Interviewer: A phenylalanine sits on a loop of our target, a DUF3263 domain-containing protein from Mycobacteriales, close to a tryptophan and several charged residues. We start from an 86-residue minibinder.

The target sequence is: MPGLHPSSPAGEHSEETLTAEAVRMLDFARRWAPFGGGDAEDIFTSFGISSQRFFLRVQQLLAEHPSAVPNPAARSRLAAVCADRLQHPDPTGRPAPQAFIT

The starting binder is: SREELRRKLKELLIALIIQKYHFERHGPHPDGEKFIREEIEEIIEEFGDIEAVREVLTELYYVVEDGEYEKISEMIEKLKELIKSV

Here is the predicted structure of the unmutated complex.
């Protein structure tokens, strides 16, 4: 029965769960953050989820994996965009999307 | 360093491509234009002693500031060539 002095390495485990899709989501969001995070249509086309679900996921990924966006300014901008898109889904803030339907 | 410069130029290229995409659908994105101009200023401040960097990015800066959308595709190609050269 050895193990009277357990080394309990805490390990940073949350980073080990980044899937390829999570990386793609973070990259998309990071690149679109200066432009408001991307249109809901583009997000659905790329990831098959609503923009609200997308930004919830990105916000969670940032909290769990801050090193995935190591640049502090980019991380801060992305966090601000997530908060804005989640708090104000912006019913009229997007450019007039109906202009191209007609 | 040259690796850092190349990385910044690649991120600038991606932002410019996104701005062009947005322009084609919705017109210019003012926050995106501001971001692009500020990134150019930062790169020129840090790496503007490299003549090719200063020349290409100064041209790009005024293309964006003056809203010369018809030239953005040309600037994308010039930026790609700059990235290859550094």
């Amino acid at each position: 029965m050895p193990g009277l002095h357990p080394s309990s390495p805490a390990g940073e485990h949350s980073e080990e769960t980044l899937t390829a899709e999570a990386v793609r989501m973070l990259d998309f969001a990071r690149r679109w953050a200066p432009f408001g995070g991307g249109d809901a249509e583009d997000i659905f086309t790329s990831f098959g989820i609503s923009s609200q679900r997308f930004f919830l996921r990105v916000q969670q990924l940032l909290a769990e994996h801050p090193s995935a966006v190591p640049n502090p300014a980019a991380r801060s901008r992305l966090a601000a965009v997530c908060a804005d898109r989640l708090q104000h889904p912006d019913p009229t803030g997007r450019p007039a999307p109906q202009a191209f339907i007609t | 360093s040259r690796e850092e410069l190349r990385r910044k130029l690649k991120e600038l290229l991606i932002a410019l491509i996104i701005q062009k995409y947005h322009f084609e659908r919705h017109g210019p994105h003012p926050d995106g234009e501001k971001f692009i101009r500020e990134e150019i200023e930062e790169i020129i401040e840090e790496f503007g002693d490299i003549e090719a960097v200063r020349e290409v990015l100064t041209e790009l800066y005024y293309v964006v500031e003056d809203g010369e959308y018809e030239k953005i595709s040309e600037m994308i190609e010039k930026l790609k060539e700059l990235i290859k050269s550094v």

How do they meet?

Designer: These structures and binding effects are model predictions, and experiments might tell a different story. That phenylalanine is target F35. The binder's first helix lays A15, I18 and Q19 against it, and binder H29 reaches it from a loop. Binder I18 and Y21 contact target W32, I14 and I18 rest on target R31, and E11 forms a salt bridge with target R30. The binder has its own F35, in its second helix, against target P34 and R77.

Interviewer: Could D31N with F35H boost the binder's predicted affinity?

Designer: No, the pair likely reduces it, and we keep the starting design. Binder D31 only grazes target P34, while binder F35 covers P34 and R77. The variant has no reliable bound pose. Histidine may cover the proline less well than phenylalanine, but the two mutations can't be separated.

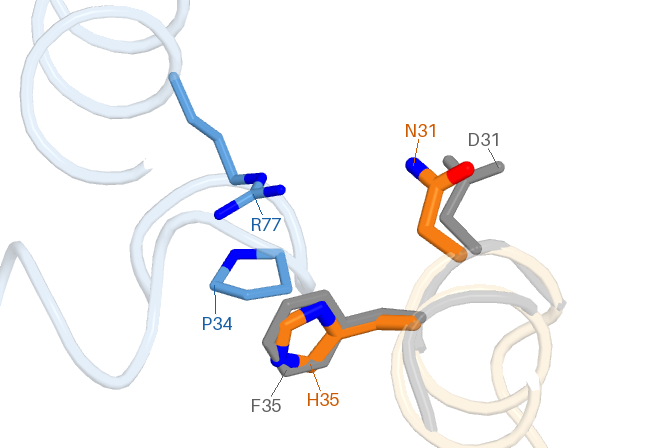
Binder F35H and D31N overlaid on the earlier pose near target P34 and R77, with old side chains gray, new ones orange and target residues blue. Dashes in these pictures mark polar contacts in a single prediction; the text follows the consensus of the predictions, so the two can differ.

Interviewer: Does H29N with S73P tend to improve or spoil modelled binding?

Designer: It improves the prediction greatly, and this variant becomes the current lead. Binder H29 lies against target F35 and hydrogen-bonds to its backbone, whereas N29 only brushes P34 and F35. Position 73, in the fourth helix, has no lasting target contact with either residue. Binder H26 gains contact with target D39, and A15 loses contact with target F35. These shifts don't clearly explain the gain or show which mutation supplies it.

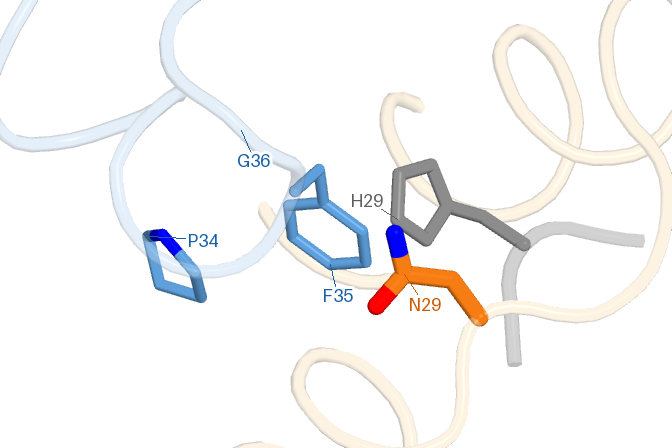
Binder H29N beside target P34, F35 and G36.

Interviewer: Would swapping the current lead for the P30K variant improve the prediction?

Designer: Yes, it's a predicted improvement, and we carry K30 forward. Neither proline nor lysine at this second-helix position holds a contact with the target. Any benefit may be indirect, perhaps through a less constrained backbone.

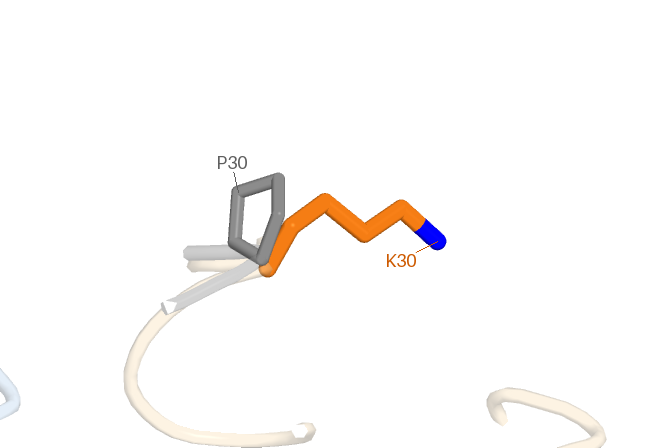
Binder P30K, with no target residue close enough to draw.

Interviewer: True or false: K10E strengthens predicted binding.

Designer: True, it improves in the model, and E10 joins the current lead. This first-helix position makes no persistent target contact before or after. The neighboring binder residue, E11, pairs with target arginine, so a more negative local charge might help, but that is an inference.

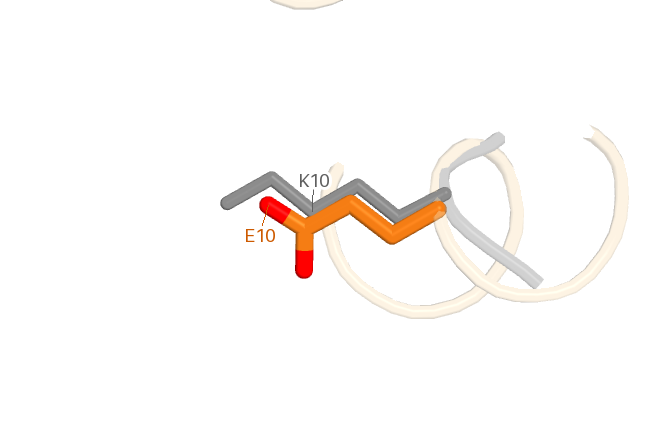
Binder K10E, with no target residue within drawing range.

Interviewer: Imagine a binder that differs from the current lead only by R25H. How would its computed affinity compare?

Designer: It comes out much lower, so R25 stays. From the first helix, this arginine forms salt bridges with target D39, E41 and D42. With histidine, the model cannot place the binder with confidence. Histidine is shorter and mostly uncharged, so it plausibly lacks the reach and charge for that acidic patch.

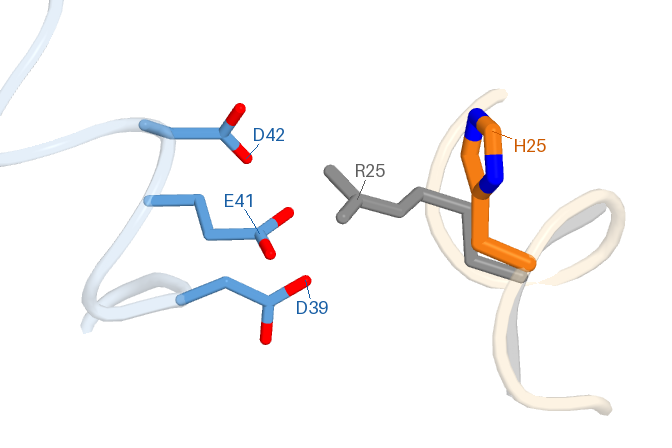
Binder R25H overlaid on the earlier pose near target D39, E41 and D42.

Interviewer: Briefly, what is the expected effect of I18V with Y21V?

Designer: They are expected to diminish binding sharply, and neither is kept. Binder I18 nestles against target R31, W32 and F35. Binder Y21 contacts W32 and D42, and hydrogen-bonds to the latter. No dependable pose remains with the valines. They remove bulk and the tyrosine hydroxyl, which probably leaves the interface underfilled, though I can't divide the loss between them.

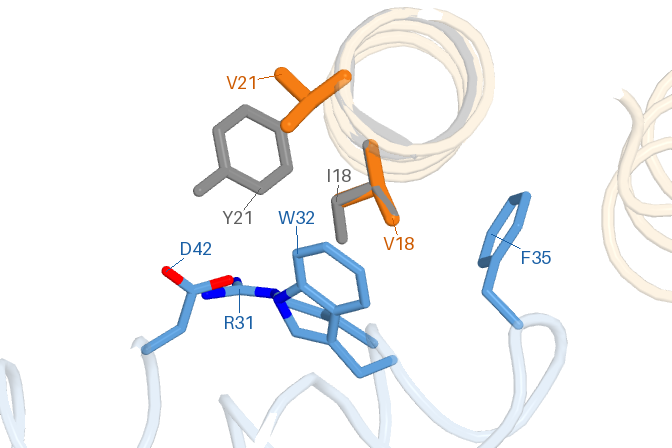
Binder I18V and Y21V overlaid on the earlier pose near target R31, W32, F35 and D42.

Interviewer: Could E11K with I36L boost binding in the model?

Designer: No, predicted binding falls steeply, and we drop both. In the current lead, E11 forms salt bridges with target R30 and R31, while I36, in the second helix, just skims target F35. The variant's placement is uncertain. A lysine facing arginines should be repelled, making E11K the likelier cause, but this pair doesn't isolate it.

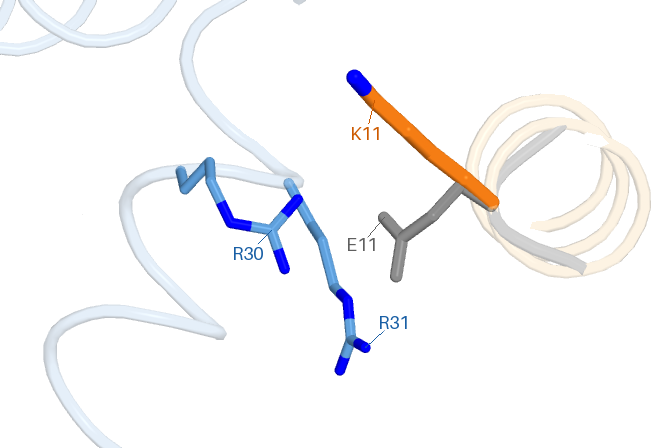
Binder E11K overlaid on the earlier pose near target R30 and R31.

Interviewer: Does R7E tend to help or hurt predicted binding?

Designer: It seems to do neither, so we retain R7. Neither side chain at this spot in the first helix keeps hold of the target. Adding negative charge to this helix apparently brings no automatic benefit.

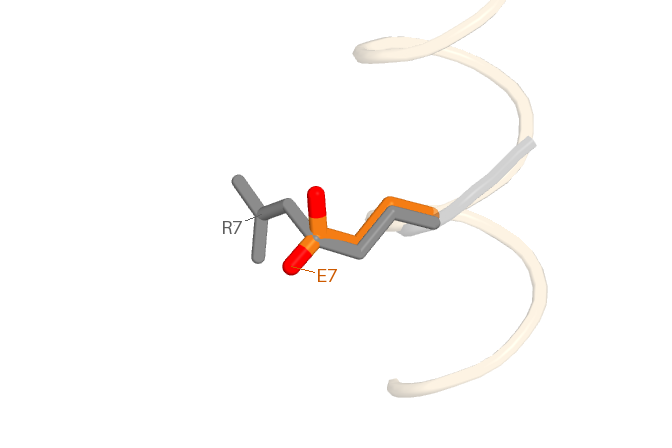
Binder R7E, with no target residue near enough to show.

Interviewer: Would replacing the current lead with the I18S and R25Q variant improve our computed hit?

Designer: No, it's a major predicted setback, and we leave it behind. The current lead has I18 against target R31, W32 and F35, and R25 paired with the acidic patch. The variant yields no trustworthy pose. Serine gives up hydrophobic surface and glutamine gives up positive charge, and either could account for the drop.

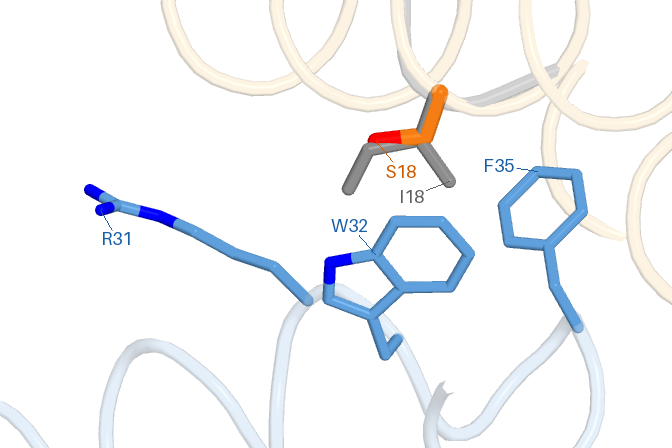
Binder I18S overlaid on the earlier pose near target R31, W32 and F35.

Interviewer: True or false: Q19N strengthens modelled binding.

Designer: False, the prediction is essentially unchanged, and Q19 stays. Both amides lie against target F35 from the first helix. Asparagine is one carbon shorter, yet that seems long enough to maintain the contact.

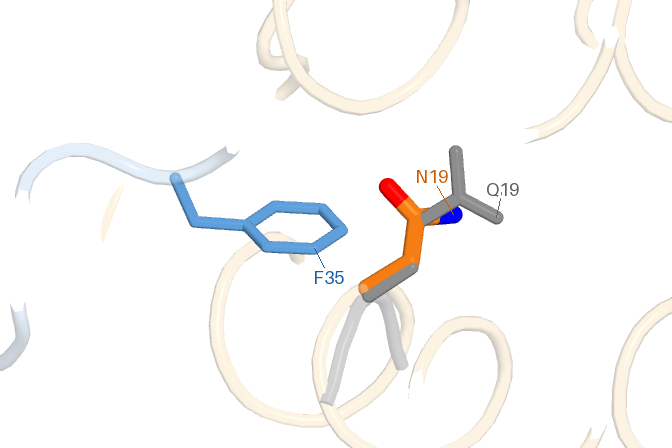
Binder Q19N beside target F35.

Interviewer: Suppose the only difference from the current lead is N29H. How would predicted affinity compare?

Designer: It is comparable, so N29 remains. The asparagine's glancing contact with target P34 and F35 gives way to histidine's packing and backbone hydrogen bond with F35. Binder I36 also settles against that ring. Since the extra contacts bring no clear gain and undo nothing, S73P may have driven the earlier jump, although the binder has changed elsewhere since then.

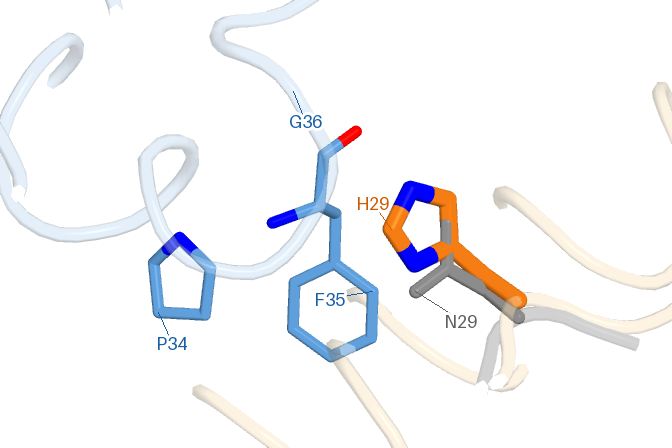
Binder N29H beside target P34, F35 and G36.

Interviewer: In short, what effect should we expect from E11W?

Designer: Expect much weaker binding, so we keep E11. Glutamate pairs with target R30 and R31, whereas the tryptophan variant has no convincing pose. Aromatic rings can stack on arginine, but here that apparently doesn't replace the charge pairing.

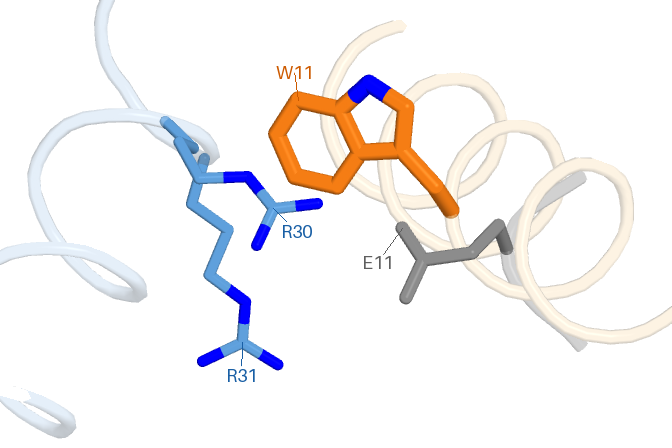
Binder E11W near target R30 and R31.

Interviewer: Could E11M raise the predicted affinity?

Designer: No, it likely lowers it a great deal, and the current lead stands. Methionine is flexible and close to glutamate in length, but cannot form the salt bridges with target R30 and R31. The pose is again unreliable, which suggests tryptophan's bulk is not the whole problem.

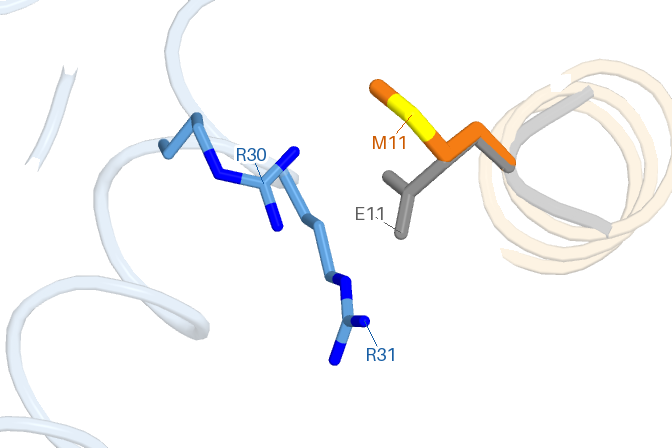
Binder E11M overlaid on the earlier pose near target R30 and R31.

Interviewer: And does E11G tend to improve or spoil computed binding?

Designer: It spoils the prediction badly, so it isn't adopted. Glycine offers target R30 and R31 no side chain, and the model finds no settled pose. It may also loosen the helix, but what all these replacements for E11 share is the loss of negative charge.

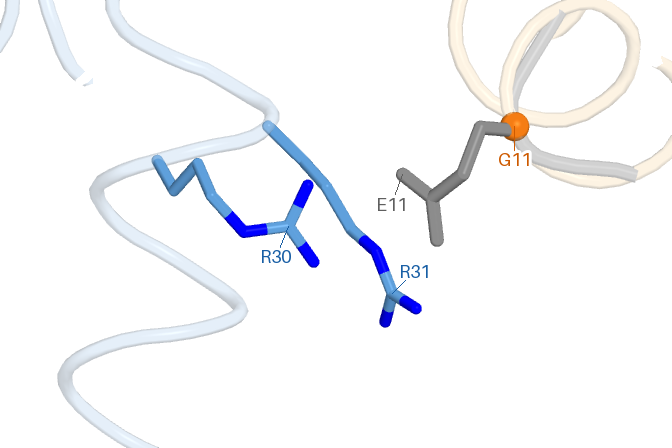
Binder E11G overlaid on the earlier pose near target R30 and R31.

Interviewer: Would trading the current lead for the H22Y variant be a modelled improvement?

Designer: Yes, predicted binding improves, and this becomes the current lead. In the first helix, H22 rests on target W32, while Y22 lies against target F35 instead. Binder R25 loses its salt bridge to target E41, and H26 no longer packs against D39. The larger aromatic side chain may suit the phenylalanine well enough to outweigh those losses.

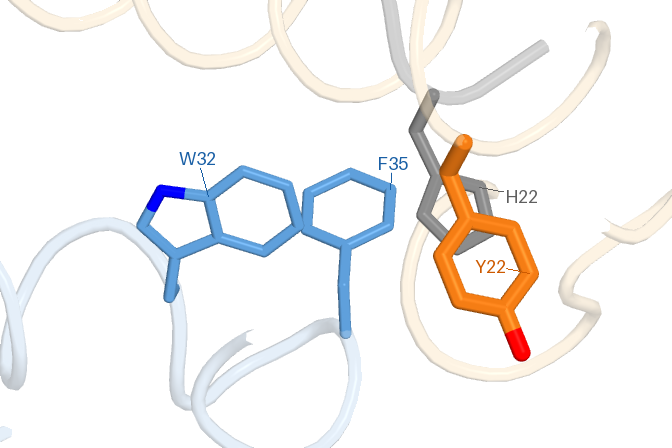
Binder H22Y beside target W32 and F35.

Interviewer: True or false: R25L strengthens binding in the predictions.

Designer: False, modelled binding gets far weaker, and R25 is retained. By now the arginine only lightly touches target D39 and R94, yet leucine leaves the binder without a credible pose. Such faint contacts don't explain the size of the loss. As with histidine, the missing positive charge near the acidic patch may matter.

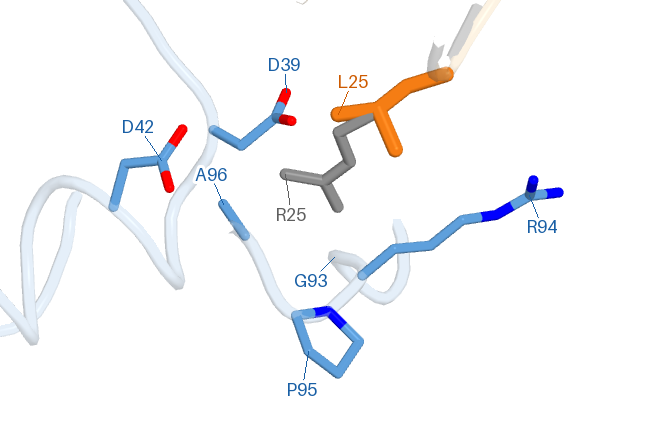
Binder R25L overlaid on the earlier pose near target D39, D42, G93, R94, P95 and A96.

Interviewer: Picture the current lead with only Q19K added. Where does its computed affinity fall?

Designer: At roughly the same level, so we stay with Q19. Lysine contacts target F35 just as glutamine does. Taken with the asparagine result, this suggests that the ring needs a neighbor here but is indifferent to which of these polar groups it carries.

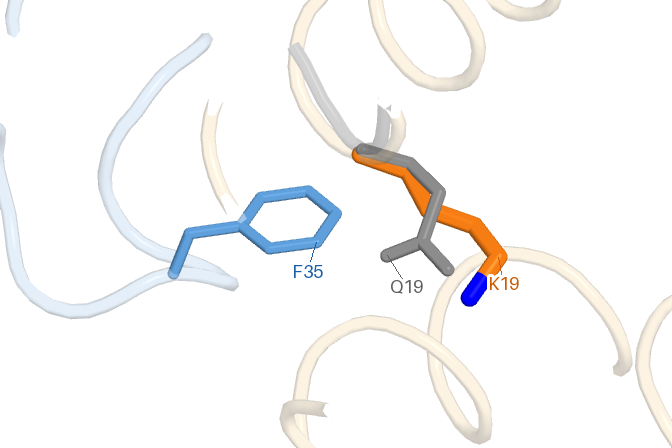
Binder Q19K beside target F35.

Interviewer: What is the expected effect of E70D?

Designer: It is expected to make little difference, and E70 stays. Neither acid at this fourth-helix position has a stable contact with the target, and the charge is preserved.

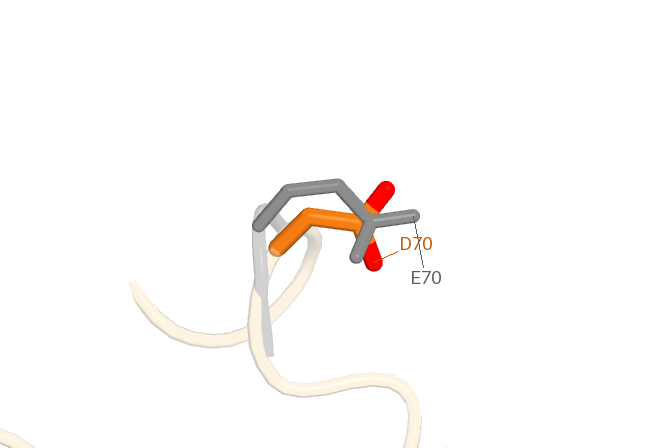
Binder E70D, with no target residue close enough to appear.

Interviewer: Which design comes out best overall?

Designer: The one carrying K10E, H22Y, H29N, P30K and S73P. It is predicted to bind far better than the start, with a confidently modelled interface.

Its sequence is: SREELRRKLEELLIALIIQKYYFERHGPNKDGEKFIREEIEEIIEEFGDIEAVREVLTELYYVVEDGEYEKIPEMIEKLKELIKSV

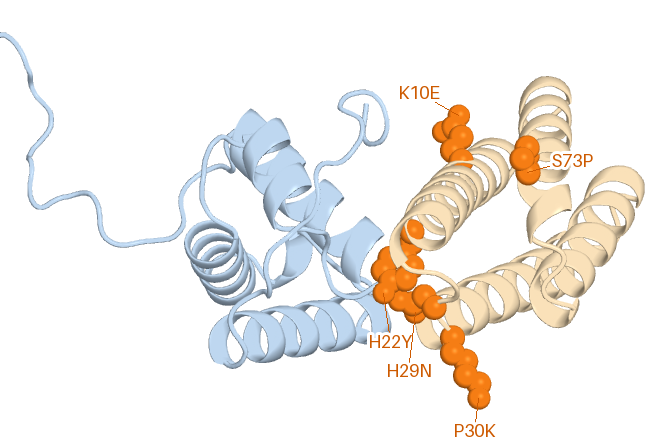
The whole final complex, with the target pale blue, the binder pale orange and side chains that differ from the start shown as orange spheres.

Interviewer: What does this target want from a binder?

Designer: The predictions favor a helix with a hydrophobic middle and opposite charges on either side. On one side, binder E11 supplies the acid for target R30 and R31. In the middle, I14 rests on target R31, I18 spans R31, W32 and F35, and Y22 adds an aromatic contact with F35. Binder Y21 lies on target W32 and hydrogen-bonds to D42. On the other side, arginine is favored at binder position 25, near the acidic patch.

Around that core in the final model, binder H26 hydrogen-bonds to target D39 and N29 contacts target F35. Binder G32 makes a backbone hydrogen bond with target P34, and the binder's own F35 covers target P34 and R77. Binder positions 19 and 29 tolerate the polar alternatives tried, while E10 and K30 are favored without steady target contact.

The predictions argue most clearly against removing the charge at binder position 11 or 25. They also suggest avoiding smaller side chains at 18 and 21, or histidine at 35, though those mutations appear only in pairs.